Biochemist: The target is a TPR repeat-containing protein from Nitrososphaerota.

Target sequence: MSLQDFDALIDRMKLAFEYADNLGQYVEAAKVLYQMNDQLPDDLQLTFEELDDPEDAKSFVKKYYVELKSAIVSYRQKLMNF

Starting minibinder: MSDEEEDRLIAKILKALFSILVRLKKLKSASEDPEDRELIESAKSLVERAYDSVKRYVERLERRREEQQQ

Backbone model:
Amino acid sequence: MSLQDFDALIDRMKLAFEYADNLGQYVEAAKVLYQMNDQLPDDLQLTFEELDDPEDAKSFVKKYYVELKSAIVSYRQKLMNF
Amino acid sequence: MSDEEEDRLIAKILKALFSILVRLKKLKSASEDPEDRELIESAKSLVERAYDSVKRYVERLERRREEQQQ
Repeated sequence: MSLQDFDALIDRMKLAFEYADNLGQYVEAAKVLYQMNDQLPDDLQLTFEELDDPEDAKSFVKKYYVELKSAIVSYRQKLMNF
Repeated sequence: MSDEEEDRLIAKILKALFSILVRLKKLKSASEDPEDRELIESAKSLVERAYDSVKRYVERLERRREEQQQ
């Protein structure tokens, strides 16, 4: 996965989260976070708990958005050979 | 069916499909046999297509609702 691919996924994640307004949109935001995590190297992947109730989707997204963004930033830094 | 009832049902369907994808990933991670892993990945692909079909339905539904509000 290229650095441009990570940037595109980060943008997609931000749009999905920032503009989500209903339960289905928050479930979609959760799925986008899951897709991004799945594309990280195994040693950087977060372990996602299952979303039990769509009513919990907003909290689910808030929890994993911060953690996942931090993991992605770290991985991008490694790819840049710093 | 009201818009609110429909939205709740859609959210439940999307969540159910998402939950299946999470479980298929866990099952694949626990599997070492290449043939088993291929079957699990095939099942995951089918579920992804179902999820995407529901999303397209939602996009059409939202477009119709916006047209009705103009």

Structural biologist: Every structure and binding effect here is computed, not measured.

Biochemist: What does K25H+Y51H do to the binder?

Structural biologist: K25, in helix 1, touches target Y34, forms a salt bridge with D38 and hydrogen-bonds to Q45. Y51, in helix 2, meets target E28 and K31. The design ranks far worse than the start, our reference, and has no reliable pose. Histidine, short and mostly neutral, may replace neither well.

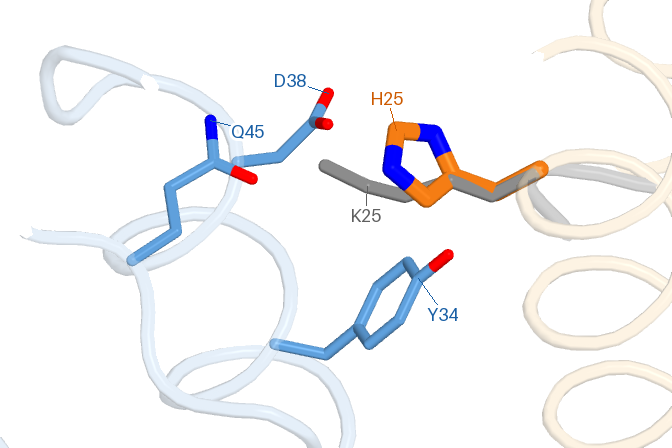
K25H on the earlier pose near target Y34, D38 and Q45, with the old side chain gray, the new orange and target residues blue. The close-ups each come from a single predicted structure, whose polar contacts are dashed; the discussion ignores those that don't recur across predictions.

Biochemist: And Y51W alone?

Structural biologist: The tyrosine hydrogen-bonds to target E28 and rests against K31. Tryptophan scores above it, making this design the reference. The hydrogen bond goes, but the ring covers target V27, E28 and K31, and binder L21 gains K31. Broader nonpolar contact probably outweighs the lost bond.

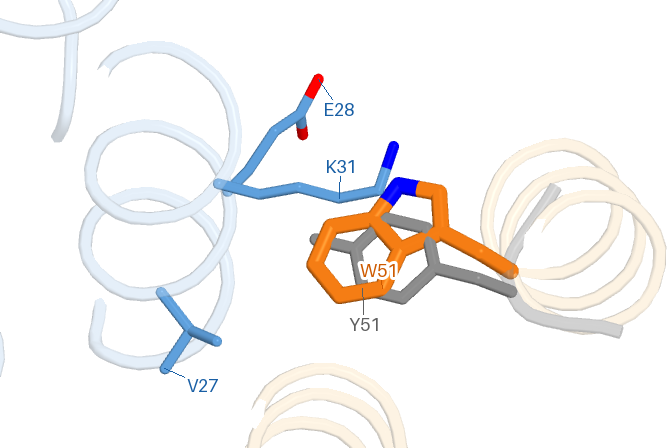
Y51W beside target V27, E28 and K31.

Biochemist: What about K26E?

Structural biologist: K26, in helix 1, forms a salt bridge with target E50. The swap is expected to hurt greatly. Glutamate finds no lasting partner, and binder R23 stops resting against E50. This acidic loop likely repels the added negative charge.

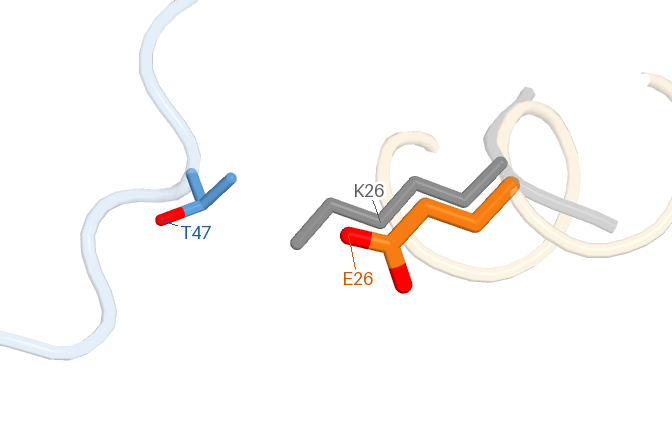
K26E near target T47, with the old binder laid onto the new pose.

Biochemist: How does K15L+F18W+E48D fare?

Structural biologist: In helix 1, K15 lies against target V27, L51, D52 and P54, while F18 sits among A30, K31, Y34, L51 and F60. E48, in helix 2, pairs with target K31. The design underperforms in silico. L15 and W18 keep those neighbors, with L15 adding D53, but the shorter D48 loses its salt bridge. Binder L14, L21 and R23 also shed contacts, so the cause could be shared.

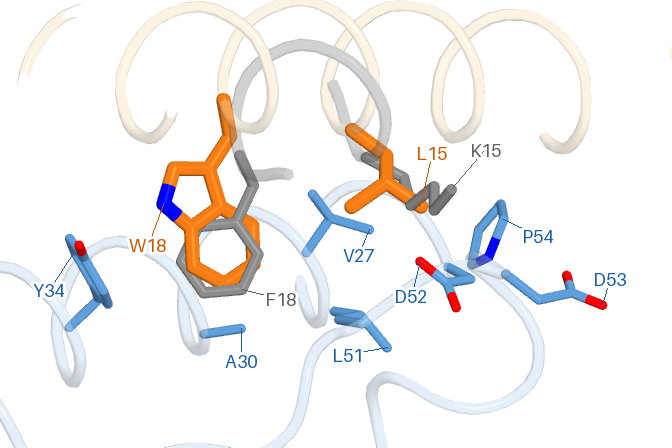
F18W and K15L among target V27, A30, Y34, L51 and P54.

Biochemist: Suppose the swap is S19K?

Structural biologist: S19, in helix 1, only grazes target L51. Lysine scores far below the reference, with no dependable placement. Although the nearby loop is acidic, there may be too little room for a long side chain.

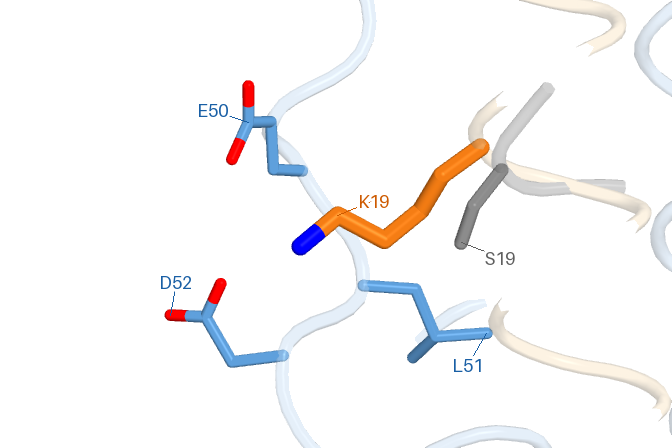
S19K beside target E50, L51 and D52.

Biochemist: What happens with K15F+F18S+K26E?

Structural biologist: K15 lies along target V27 and the loop around L51, F18 sits by A30 and F60, and K26 pairs with E50. This ranks far worse, and its position is uncertain. K26E is already unfavorable alone, and serine probably leaves the F18 pocket empty.

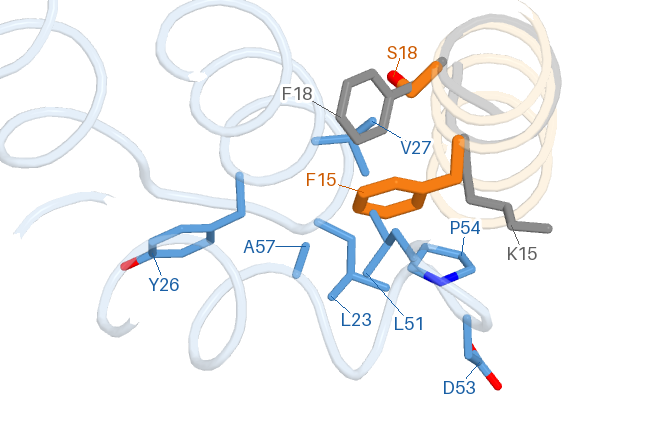
K15F and F18S on the earlier pose, near target V27, L51 and P54.

Biochemist: And L14F+F18W?

Structural biologist: L14 touches target G24 and V27, one helical turn from F18 in its pocket. The pair is expected to hurt badly, and no convincing complex emerges. Enlarging both neighbors may hold helix 1 away from the target.

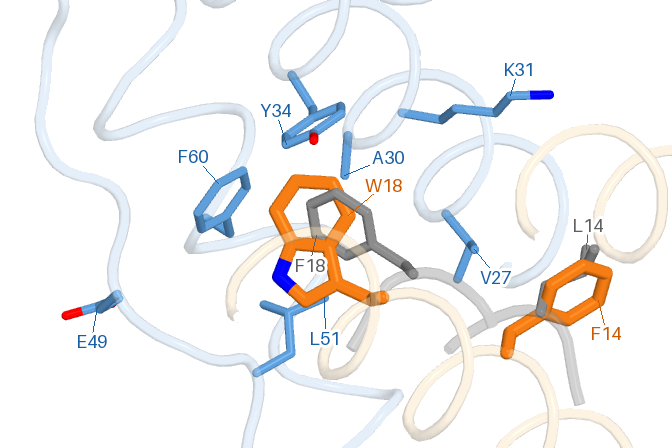
F18W and L14F near target V27, A30, Y34 and F60.

Biochemist: What of W51Y+S53A+E62L, all in helix 2?

Structural biologist: W51 covers target V27, E28 and K31, S53 has no regular partner, and E62 brushes Q25. The design scores far below the reference, without a trustworthy pose. Restoring tyrosine undoes an earlier gain, but the start has both tyrosine and a defined interface, so the contacts don't fully explain this.

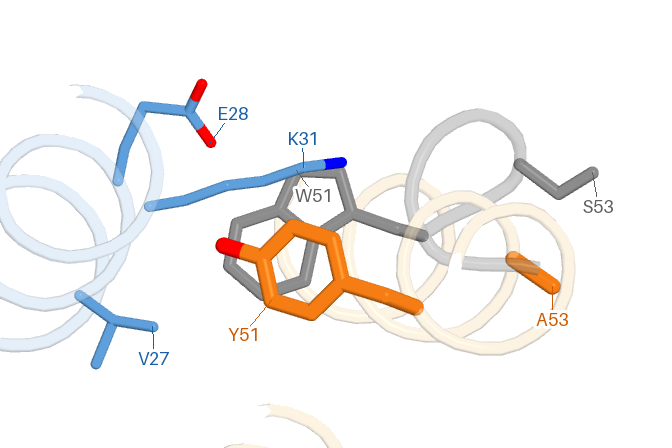
W51Y and S53A, shown with target V27, E28 and K31.

Biochemist: How about K15Y+K25R+K26P?

Structural biologist: K15 reaches target V27 and P54, while K25 and K26 pair with D38 and E50, respectively. The combination underperforms severely in silico, leaving the binding mode unresolved. Proline removes a positive charge and may disrupt helix 1, though its effect isn't isolated.

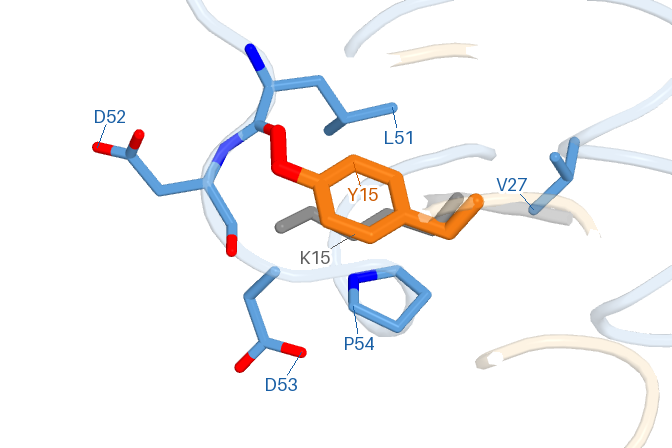
K15Y near target V27, L51, D52 and P54.

Biochemist: Where does K12R+K15E land?

Structural biologist: K12, in helix 1, skims target P54, and K15 runs alongside L51 and D52. It ranks far worse, with no secure pose. A glutamate close to target D52 and D53 could be repelled, although the arginine may contribute too.

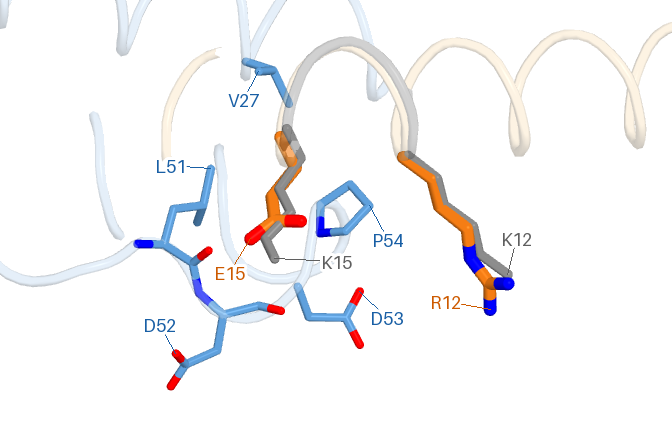
K15E and K12R on the earlier pose, near target D52, D53 and P54.

Biochemist: And A11G+L14A+V22F?

Structural biologist: Along helix 1, A11 meets target L23 and P54, L14 meets G24 and V27, and V22 meets Y34. These swaps are expected to hurt heavily, and the model cannot place the binder reliably. Trimming the first two likely sacrifices nonpolar contact, while phenylalanine may crowd its site.

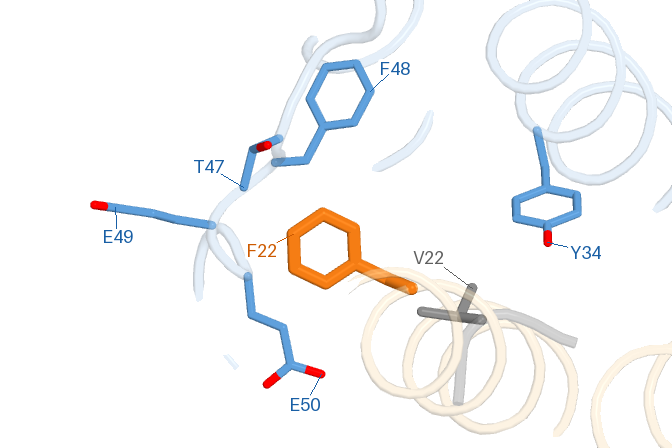
V22F among target Y34, F48 and E50.

Biochemist: What does V22L+K44R do?

Structural biologist: V22 rests against target Y34, and K44, in helix 2, has only glancing contact with D38. The design outperforms the reference in silico and replaces it. L22 reaches target F48 as well as Y34, R44 brushes Y34, and binder L21 gains Y34, while K55 loosens from E28. Fuller cover of the aromatic patch may explain the gain, but neither swap appears alone.

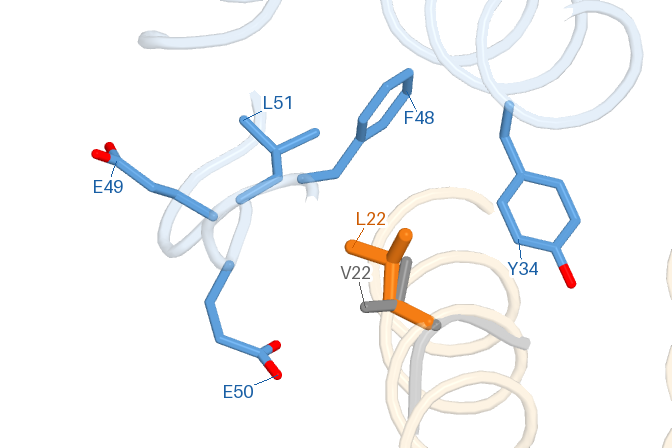
V22L beside target Y34, F48 and E50.

Biochemist: What about L21I+L22I?

Structural biologist: L21 contacts target K31 and Y34, and L22 contacts Y34 and F48. The design scores far below the reference and lacks a credible pose. Isoleucine branches nearer the backbone, which may spoil the fit. Valine also branches there and is tolerated at 22, so branching alone cannot explain a problem at that position.

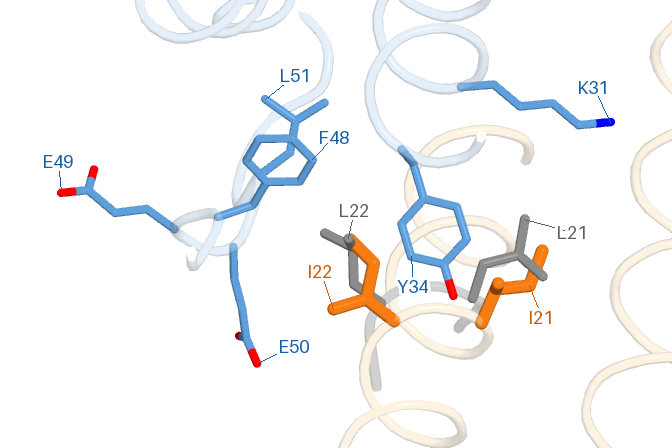
L22I and L21I near target K31, Y34 and F48.

Biochemist: And L14M+F18K?

Structural biologist: L14 lies over target G24 and V27, and F18 nestles among A30, Y34, L51 and F60. This ranks far worse, with the arrangement left uncertain. Burying a charge in that largely nonpolar pocket is probably costly, and methionine's share is unknown.

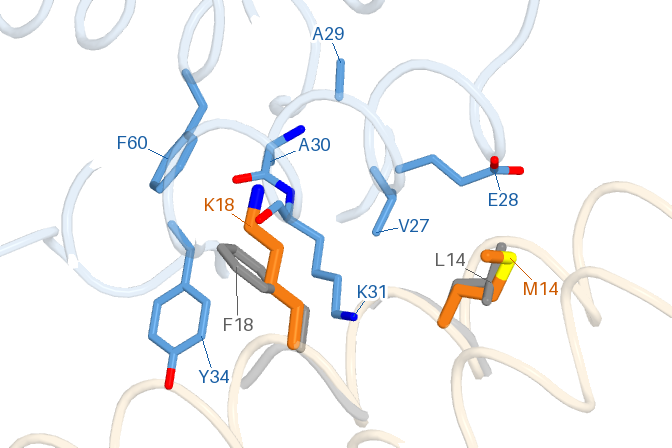
F18K and L14M on the earlier pose, near target V27, A30, Y34 and F60.

Biochemist: How does K12E+K15S+K55R compare?

Structural biologist: K12 grazes target P54, K15 spans V27, L51, D52 and P54, and K55, in helix 2, just reaches E28. Together they are expected to help, and all carry into the new reference. E12 still grazes P54, S15 keeps only P54, and R55 forms a salt bridge with E28. Binder R23 now pairs with target D52, while R8 gains L23 and L22 gains E50. The smaller serine might let the loop settle closer, though the new salt bridges could matter as much.

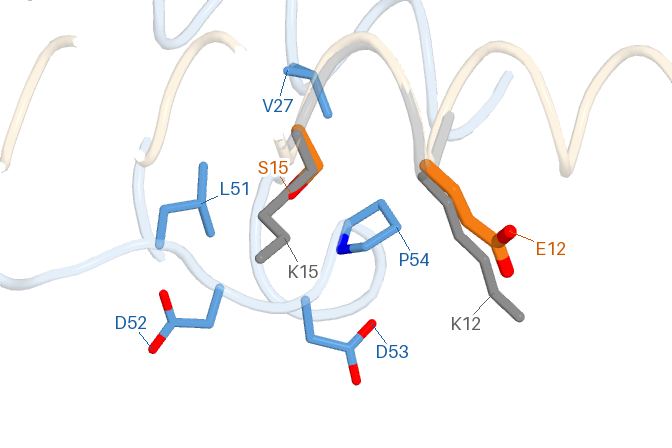
K15S and K12E near target V27, D52 and P54.

Biochemist: What happens with E12K+L22V+W51F?

Structural biologist: E12 skims target P54, L22 touches Y34, F48 and E50, and W51 covers V27, E28 and K31. The design ranks better and becomes the reference, with two of its swaps restoring starting residues. K12 rests against P54, V22 adds E49, and F51 keeps tryptophan's partners. Binder S19 now touches target E50 and hydrogen-bonds to the backbone of L51 and D52, although R8 loses packing against L23 and E55. Helix 1 may sit more snugly against the loop, but no single swap can be credited.

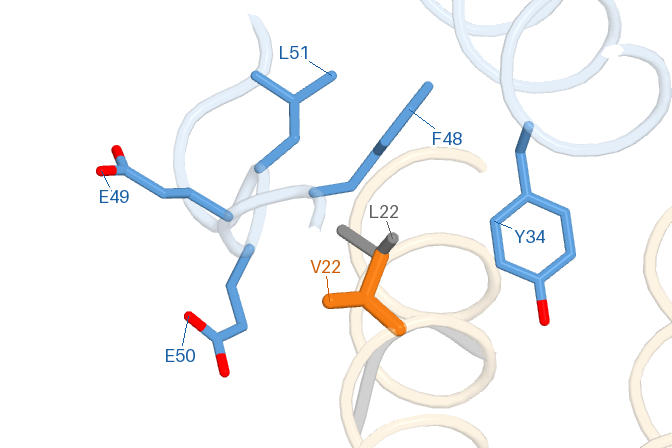
L22V among target Y34, F48, E49 and E50.

Biochemist: And K12Y+L14F+S19P?

Structural biologist: K12 meets target P54, L14 meets G24 and V27, and S19 hydrogen-bonds to L51 and D52. The design underperforms by a wide margin in silico, with no settled pose. Proline cannot donate those bonds and may kink the helix, while the added rings could crowd the interface.

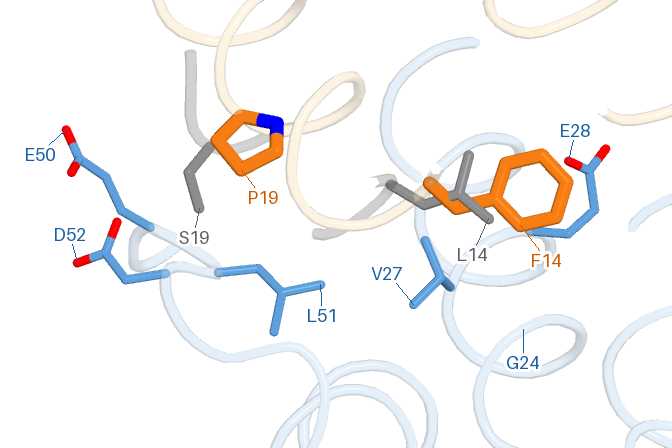
L14F and S19P near target G24, V27, L51 and D52.

Biochemist: What does L21K do?

Structural biologist: L21 lies against target K31 and Y34, with a backbone hydrogen bond to Y34. Lysine scores far below it, and the predicted placement becomes unreliable. A positive charge beside K31 probably brings repulsion where leucine offers nonpolar cover.

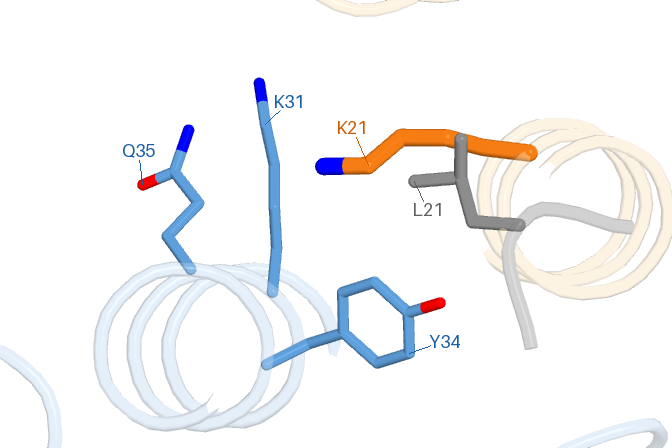
L21K beside target K31, Y34 and Q35.

Biochemist: How about L14Y+F51K+D52F?

Structural biologist: L14 touches target G24 and V27, F51 covers V27, E28 and K31, and binder D52, in helix 2, pairs with K31. The swaps are expected to hurt greatly, and no firm pose results. Trading a ring and an acid near K31 for lysine and phenylalanine plausibly upsets both packing and charge balance.

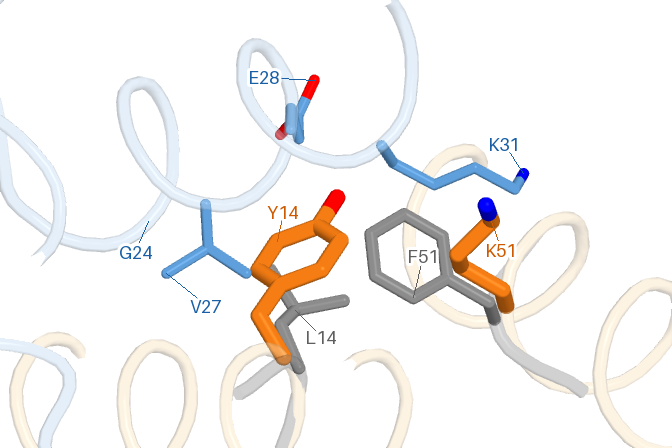
F51K and L14Y on the earlier pose, near target G24, V27, E28 and K31.

Biochemist: Which design is best overall?

Structural biologist: The one reached with E12K+L22V+W51F. It ranks far better than the start, has a confidently predicted interface, and differs by K15S+K44R+Y51F+K55R.

Its sequence: MSDEEEDRLIAKILSALFSILVRLKKLKSASEDPEDRELIESARSLVERAFDSVRRYVERLERRREEQQQ

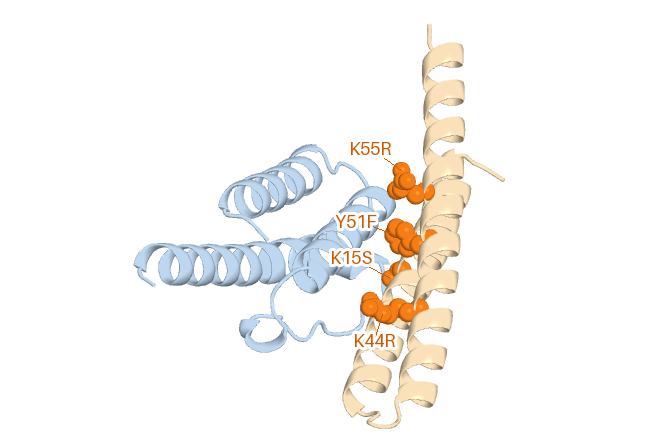
The final complex, with the target pale blue, the binder pale orange and side chains that differ from the start as orange spheres.

Biochemist: What does this target want from a binder?

Structural biologist: The predictions favor a nonpolar stripe along helix 1: A11 and L14 by target L23, G24 and V27, F18 in the pocket reaching F60, and L21 with valine or leucine at 22 around Y34. Serines at 15 and 19 suit the backbone of the target's L51 loop. On helix 2, they favor phenylalanine or tryptophan at 51, over target V27, E28 and K31.

Around that core, they favor complementary charges. Binder R23 and K26 meet target E50, K25 and R44 meet D38, R55 lies by E28, and the acids at binder 48 and 52 meet K31.

The clearest things to avoid, from single swaps, are glutamate at 26 and lysine at 19 or 21. Proline in helix 1, large rings at 14 and replacements for F18 also look unfavorable, but that evidence comes only from combined swaps.